Reading a nanobody interface on a Bordetella RND transporter

A methionine, with its long, flexible, sulfur-bearing side chain, sits on a strand at the site considered here, near a leucine and a valine and flanked by loops that carry charged residues. The target is an RND transporter from Bordetella, possibly just one domain of it, and the binder is a nanobody of 116 residues. The structures and binding outcomes are all predictions, with no affinity measurements behind them.

Target sequence: MGFSRKLGSTFAMTTAMAVVSLATPMAFAQQASASGEVRRIDPAAGTVTIKHDAIAALDLPAMTLVYQAEPKLLADIKAGDKVSFTATRKDGRYIVTAISK

Starting nanobody: EVQLVESGGGLVQAGGSLRLFCAASGFTLGNRASAWLRQAPGKRREWVALIEDDGSTSYADSVKDRFTISRDNAKNTVSLQMNSLKPEDTAIYFCARLRSDNRFLWGQGTQVTVSS

A model of the two together, with the target as the first chain:
């Protein structure tokens, strides 16, 4: 008489934690350095318009685009200036974080 | 009040051609950049072609020499001629237009399916 064939003892002590391993998009502030020509500046609005070549790290084609920039960065920049700049993309906006002639 | 409406999508065999159209209403296309983008299932939306207000064009490397963006200011339309289509061109194609606030207005998209 021995029927113990209960299988119940297998276990699964692994309720695996579903570690949801996401691609970590916690801060999608991709940043890139690029060069371009300044087409327009509006210090009161905090914008600078730059014609630039493609910027692969920001997923941008070659185009003329309006960037947001803190006005102090634009103090010595004028339309027609050839510039080097650093930019990032946040929430669909493009932001210059550094710019120099 | 403003809209972009894409048309001309469909099913086509590899090696074939297709022309997409985008009609704008409520505003004039030609005074700012217009573009075509595409999104394949499970992938991010990507730039395909762009035409600026001065007529300058740019293309993604994957479509260069096969695709041509054009604008007809009299009809207020932008179009994308797609030649030598490949299965990897299968996607929803979106027309886009740069707004004065530096954001893009998007159409609803038109499906292009390229069978091998």
């Amino acid at each position: 008489m021995g029927f113990s064939r209960k299988l119940g003892s297998t276990f699964a002590m692994t309720t695996a934690m579903a570690v949801v391993s996401l691609a970590t998009p916690m801060a999608f502030a991709q940043q890139a350095s690029a060069s371009g020509e300044v087409r327009r500046i509006d210090p009161a609005a905090g914008t600078v318009t730059i014609k630039h070549d493609a910027i692969a790290a920001l997923d941008l084609p070659a185009m003329t685009l309006v960037y947001q920039a803190e006005p102090k960065l634009l103090a010595d920049i004028k339309a027609g200036d050839k510039v080097s700049f650093t930019a990032t993309r946040k929430d669909g906006r493009y932001i210059v974080t550094a710019i120099s002639k | 009040e403003v809209q972009l409406v894409e048309s001309g999508g469909g099913l086509v065999q590899a090696g074939g051609s297709l022309r997409l159209f985008c009609a704008a209403s409520g505003f004039t296309l030609g005074n700012r950049a217009s573009a075509w983008l595409r999104q394949a299932p499970g992938k991010r939306r990507e730039w395909v072609a762009l035409i600026e207000d001065d007529g300058s064009t740019s293309y993604a490397d994957s479509v260069k020499d096969r695709f041509t963006i054009s604008r007809d200011n009299a009809k207020n339309t932008v179009s994308l001629q797609m030649n030598s289509l490949k299965p990897e061109d299968t996607a929803i194609y979106f027309c886009a237009r740069l707004r004065s606030d530096n954001r893009f207005l998007w159409g609803q998209g038109t499906q292009v399916t390229v069978s091998s």

Numbering runs sequentially along each chain and follows no antibody scheme. The methionine is the target's Met63, and the binder's Leu50 and Glu52, both in CDR2, rest against it. In CDR3, Leu98 and Asn102 meet the target's Leu65, while the framework's Trp47 lies on the target's Pro61. Each round makes one change to the current lead, the best binder so far, and is judged against it.

Note on Asn102 to Ile: predicted binding goes down. The CDR3 asparagine lies against the target's Leu65 and Val66 and hydrogen bonds to the Val66 backbone. Isoleucine might seem to suit such greasy neighbors, but its side chain cannot make that bond, which may be why no reliable pose emerges.

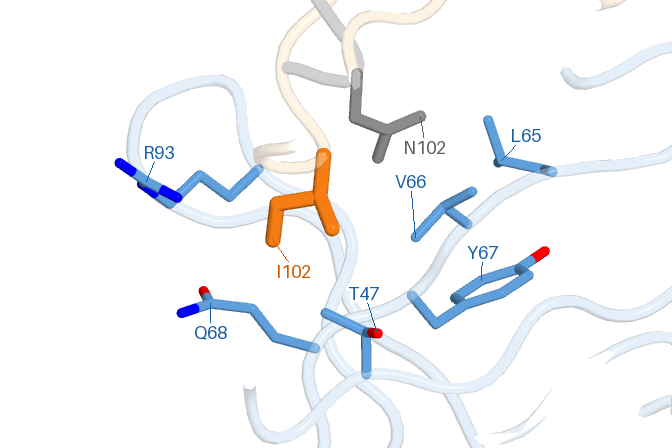
Asn102 to Ile near the target's Leu65 and Val66, with the old side chain in gray, the new one in orange and target residues in blue. Here and below, any dashes link polar atoms that lie close in one sampled model; the text goes by what most predictions agree on, which may be fewer bonds.

What Glu52 to Arg produces is weaker predicted binding. Glu52 both leans on the target's Met63 and hydrogen bonds to the backbone of Thr64. Arginine is longer, opposite in charge and a donor where glutamate is an acceptor, so it probably cannot inherit that role. The complex becomes uncertain.

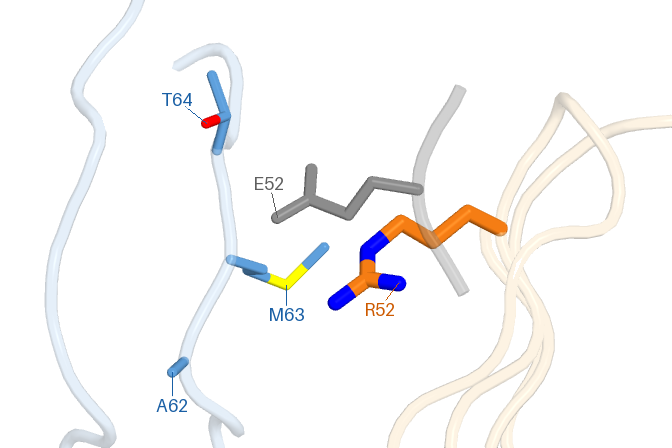
Glu52 to Arg beside the target's Ala62, Met63 and Thr64.

For Asn31 to Gly, the model expects binding to rise. Neither residue at this CDR1 position keeps a steady contact with the target, so contacts do not explain the gain. Glycine may let the loop adopt a more comfortable shape. This design becomes the current lead.

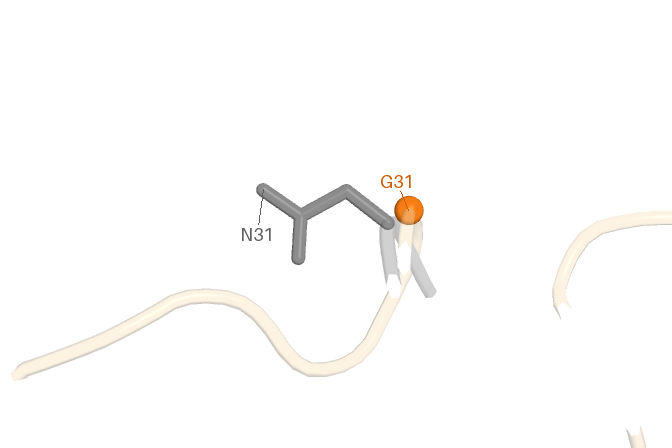
Asn31 to Gly, with the old binder laid onto the new pose and no target residue close enough to draw.

With Ser58 to Arg, predicted binding goes down. The small CDR2 serine hydrogen bonds to the backbone of the target's Ala62, whereas the arginine variant has no dependable placement. A long, charged side chain is probably a poor substitute for a hydroxyl so near the target's main chain.

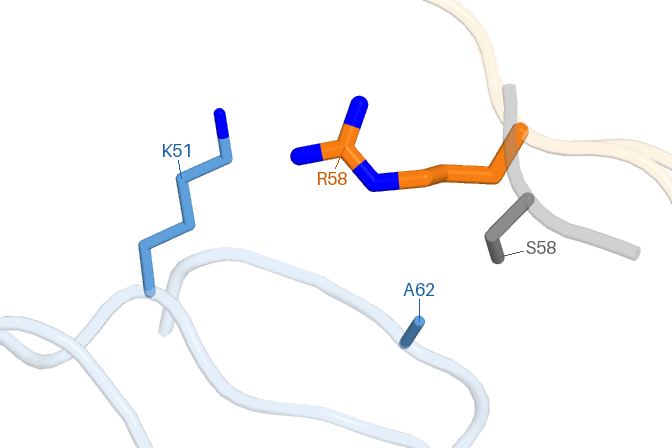
Ser58 to Arg near the target's Lys51 and Ala62.

Glu52 to Thr produces much weaker predicted binding. In the current lead, the glutamate touches the target's Met63 and Thr64 and hydrogen bonds to both the backbone and side chain of Thr64. Threonine is polar too, but it is uncharged and likely too short to reach these partners, and the model cannot settle on a pose.

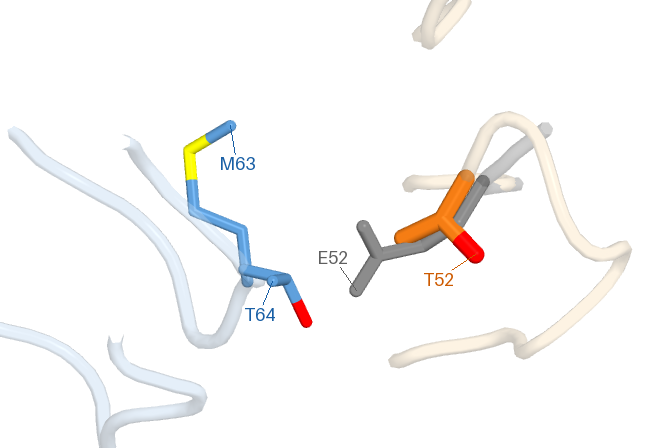
Glu52 to Thr by the target's Met63 and Thr64, with the variant laid onto the earlier pose.

For Arg103 to Met, the model expects binding to hold about steady. This CDR3 arginine only grazes the target's Asp91 and Gly92, and methionine only grazes Gly92. In this pose the position seems too peripheral for its charge to matter much. The current lead keeps arginine.

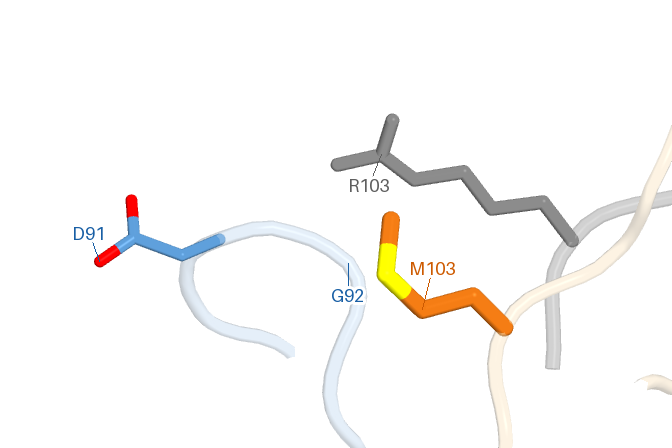
Arg103 to Met next to the target's Asp91 and Gly92.

Note on Asn102 to Phe: predicted binding goes down sharply. The asparagine's contact with the target's Leu65 and its bond to the Val66 backbone give way to an unresolved complex. Like isoleucine, phenylalanine offers no side-chain hydrogen bond, and its bulky ring may add crowding.

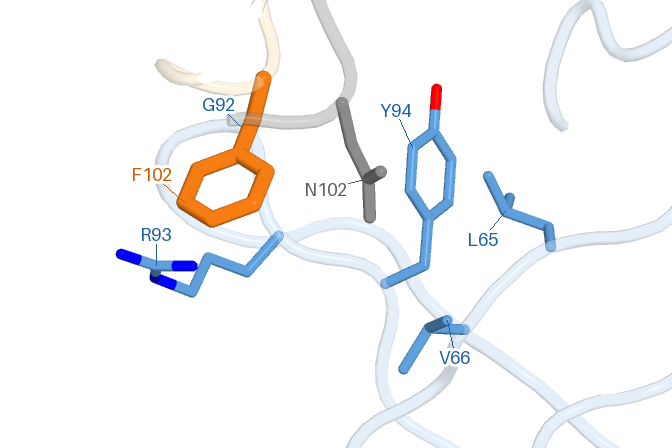
Asn102 to Phe near the target's Leu65, Val66 and Arg93, with the variant laid onto the earlier pose.

What Leu98 to Arg produces is far weaker predicted binding. Leu98, in CDR3, makes a leucine-to-leucine contact with the target's Leu65. Arginine would bring a charge into this nonpolar spot, where shedding its water is likely costly, and no trustworthy pose results.

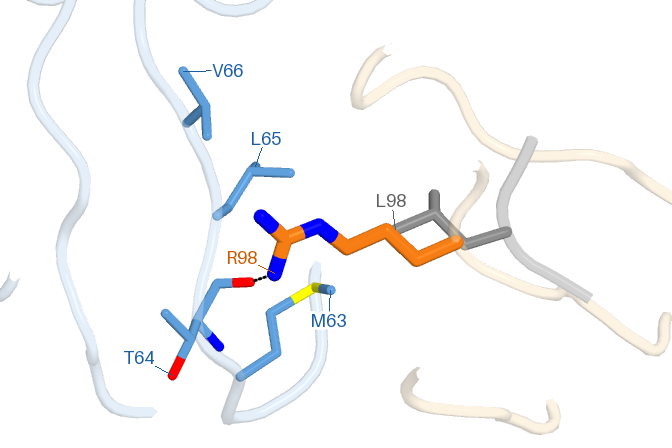
Leu98 to Arg beside the target's strand from Met63 to Val66.

For Leu50 to Phe, the model expects binding to fall steeply. Leu50 nestles against the target's Met63, and with phenylalanine the model cannot place the binder with confidence. Both side chains are hydrophobic, so the likely trouble is the size and rigidity of the ring.

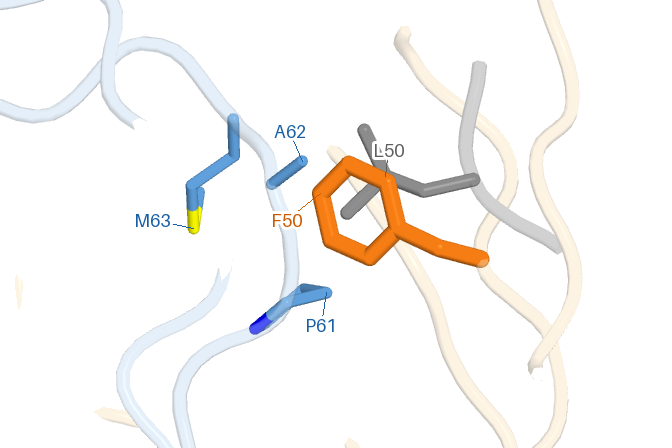
Leu50 to Phe near the target's Pro61, Ala62 and Met63.

With Leu50 to Lys, predicted binding goes down a long way. The leucine's contact with the target's Met63 again gives way to an uncertain complex. Lysine is flexible, but it is long and has a charged tip. Taken with phenylalanine, this suggests that the position needs both nonpolar character and roughly leucine's shape.

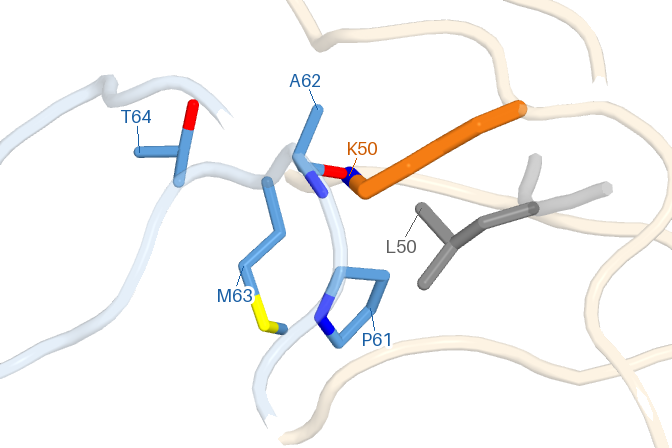
Leu50 to Lys beside the target's residues Pro61 to Thr64.

Phe104 to Met produces tighter predicted binding. The CDR3 phenylalanine only brushes the target's Met63. Methionine instead lies against the target's Tyr94, and its backbone hydrogen bonds to the backbone of Gly92. Any side chain could in principle accompany such a main-chain bond, so the slimmer, more flexible methionine probably helps by letting the loop approach.

The whole pose shifts as well. The binder's Leu50 gains the target's Pro61, its Asp101 forms a salt bridge with the target's Arg93, and its Trp106 settles on the target's Asp59. In exchange, Glu52 stops packing against the target's Thr64, and Ser58 and Asn102 lose their bonds to the target's Ala62 and Val66 backbones. Those bonds are thus dispensable in the new arrangement, which becomes the current lead.

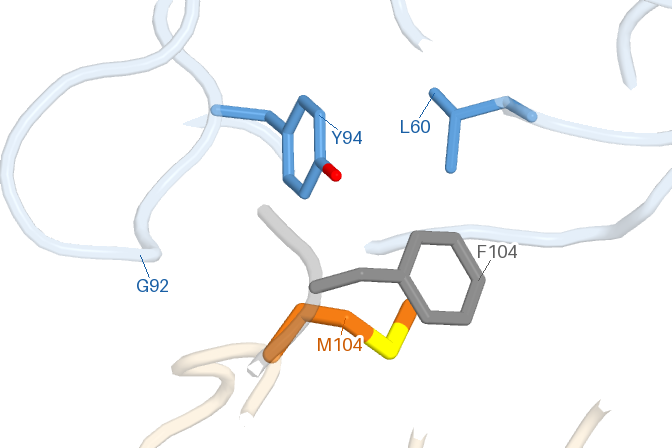
Phe104 to Met near the target's Leu60, Gly92 and Tyr94, with the old binder laid onto the new pose.

For Asp101 to Ser, the model expects binding to fall sharply. This CDR3 aspartate supplies the newly formed salt bridge to the target's Arg93. Serine has no charge to offer, a plausible reason that the variant finds no convincing pose.

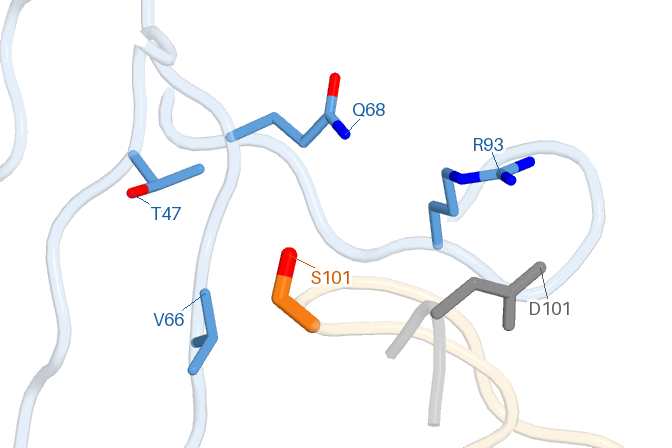
Asp101 to Ser near the target's Val66, Gln68 and Arg93, with the variant laid onto the earlier pose.

Note on Ala33 to Val: predicted binding goes down. The CDR1 alanine makes only glancing contact with the target's Met63, and valine packs against it properly. However, the binder's Leu50 and Glu52 both lose Met63, and Glu52 loses its bond to the target's Thr64 backbone. The added bulk appears to win its contact by displacing more useful ones.

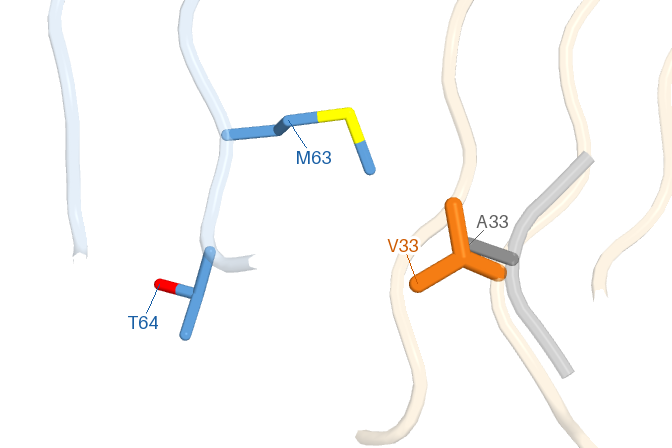
Ala33 to Val beside the target's Met63 and Thr64.

What Glu52 to Asp produces is much weaker predicted binding. Aspartate keeps the negative charge but is one methylene shorter, and the pose becomes unreliable. Charge alone is evidently not enough: glutamate's length probably lets it lie along the target's Met63 while reaching the Thr64 backbone.

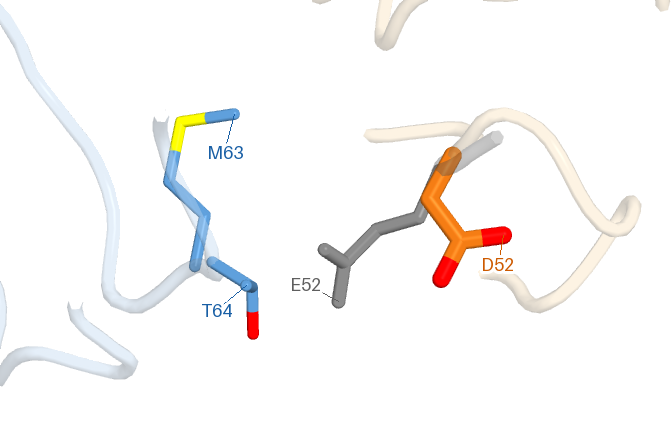
Glu52 to Asp by the target's Met63 and Thr64, with the variant laid onto the earlier pose.

For Glu52 to Pro, the model expects binding to fall a long way. Proline has no polar side chain to offer the target's Thr64 backbone, has little reach toward Met63, and may distort CDR2. No clear complex emerges. Arginine, threonine, aspartate and proline each lack glutamate's combination of length and an accepting tip.

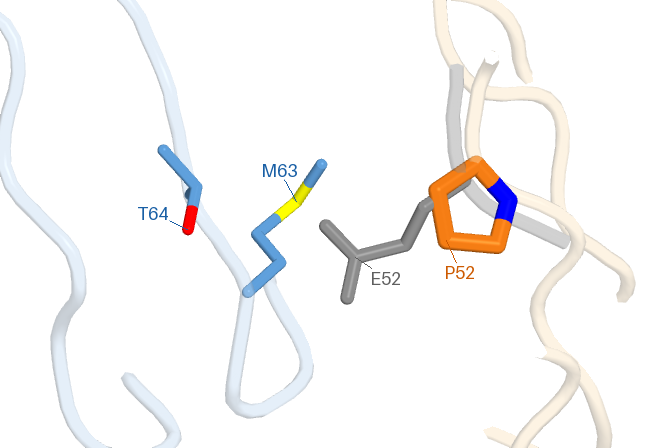
Glu52 to Pro by the target's Met63 and Thr64, with the variant laid onto the earlier pose.

With Thr57 to Ile, predicted binding goes up. Neither side chain at this CDR2 position touches the target consistently, although elsewhere the binder's Arg103 now lies against the target's Arg93. The effect seems indirect, and the contacts leave its cause open. The change joins Gly31 and Met104 in the current lead.

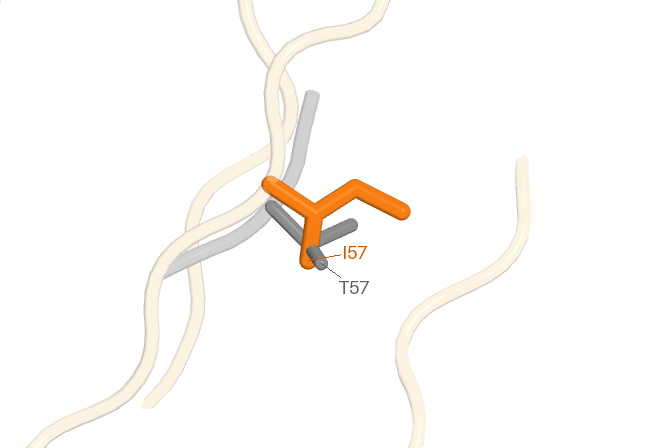
Thr57 to Ile, with no target residue close enough to draw.

Ala33 to Arg produces far weaker predicted binding. Where alanine just skims the target's Met63, arginine brings a large, charged side chain, and the binder can no longer be placed reliably. As with valine, the likely explanation is that there is little spare room here.

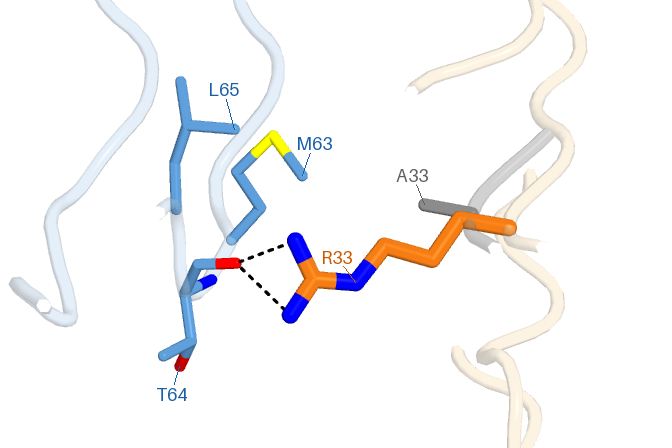
Ala33 to Arg near the target's Met63, Thr64 and Leu65.

For Asp101 to Ser, now made in the lead carrying Ile57, the model expects binding to fall steeply. Here the aspartate has only faint contact with the target's Arg93, yet serine again leaves the pose in doubt. A salt bridge therefore cannot be the whole explanation. The aspartate may attract the arginine from a distance or help shape CDR3.

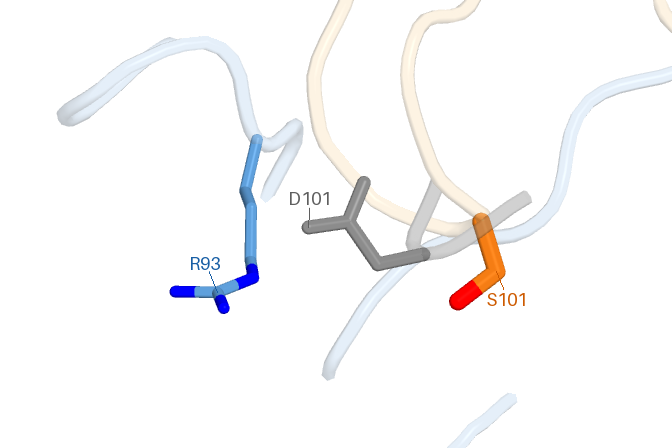
Asp101 to Ser near the target's Arg93, with the variant laid onto the earlier pose.

Note on Leu98 to Ile: predicted binding goes down sharply. Isoleucine keeps the contact with the target's Leu65 and adds Met63, while the binder's Arg45 gains a salt bridge to the target's Asp59. These contacts do not explain the loss, though branching closer to the backbone may strain the fit. A longer set of contacts need not mean a better design.

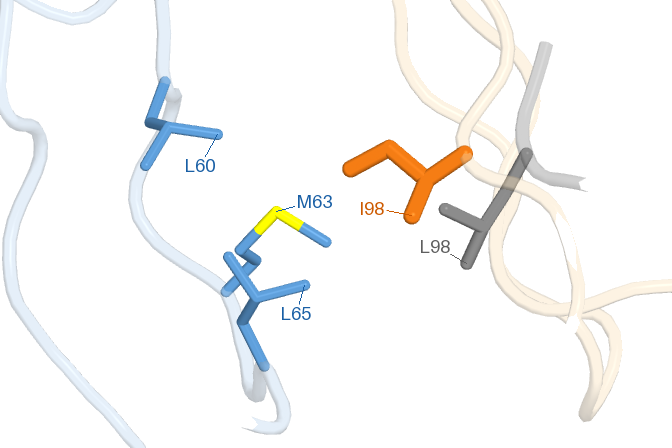
Leu98 to Ile near the target's Leu60, Met63 and Leu65, with the old binder laid onto the new pose.

The best design overall carries Asn31 to Gly, Thr57 to Ile and Phe104 to Met. It is predicted to bind far better than the starting nanobody, though its modelled interface is only moderately confident.

Final nanobody: EVQLVESGGGLVQAGGSLRLFCAASGFTLGGRASAWLRQAPGKRREWVALIEDDGSISYADSVKDRFTISRDNAKNTVSLQMNSLKPEDTAIYFCARLRSDNRMLWGQGTQVTVSS

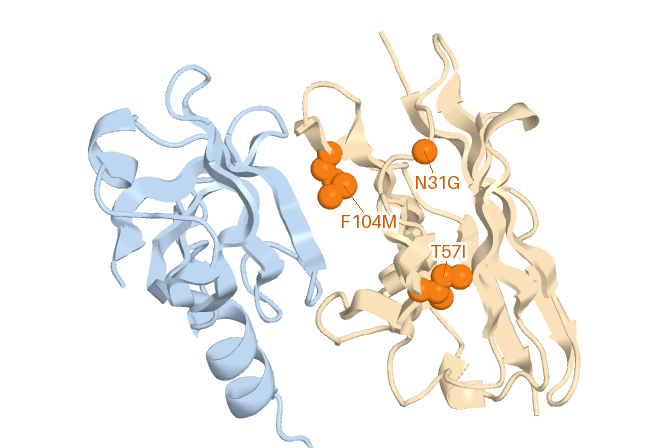
The final complex, with the target in pale blue, the binder in pale orange and the side chains that differ from the start as orange spheres.

On this target, the predictions favor closely fitted side chains along the stretch from Pro61 to Val66. The binder's Leu50 covers the target's Pro61 and Met63, its Leu98 meets Leu65, and its Glu52 spans Met63 and the Thr64 backbone. The binder's Asn102, beside the target's Val66, is preferred to the hydrophobic replacements tried in the earlier pose. From the framework, Trp47 rests on the target's Pro61, and Leu37 and Trp106 on its Asp59, although none of these was varied.

Toward the target's other loop, the predictions favor a flexible methionine at binder position 104, which packs against the target's Tyr94 and uses its backbone to bond with Arg89 and Gly92. They also favor keeping the binder's Asp101 near the target's Arg93, and Gly31 and Ile57 away from direct contact. They argue against extra bulk at binder position 33, arginine at 58, a shorter or positive side chain at 52, and charge at 50 or 98, where even a different hydrophobic shape is predicted to weaken binding greatly.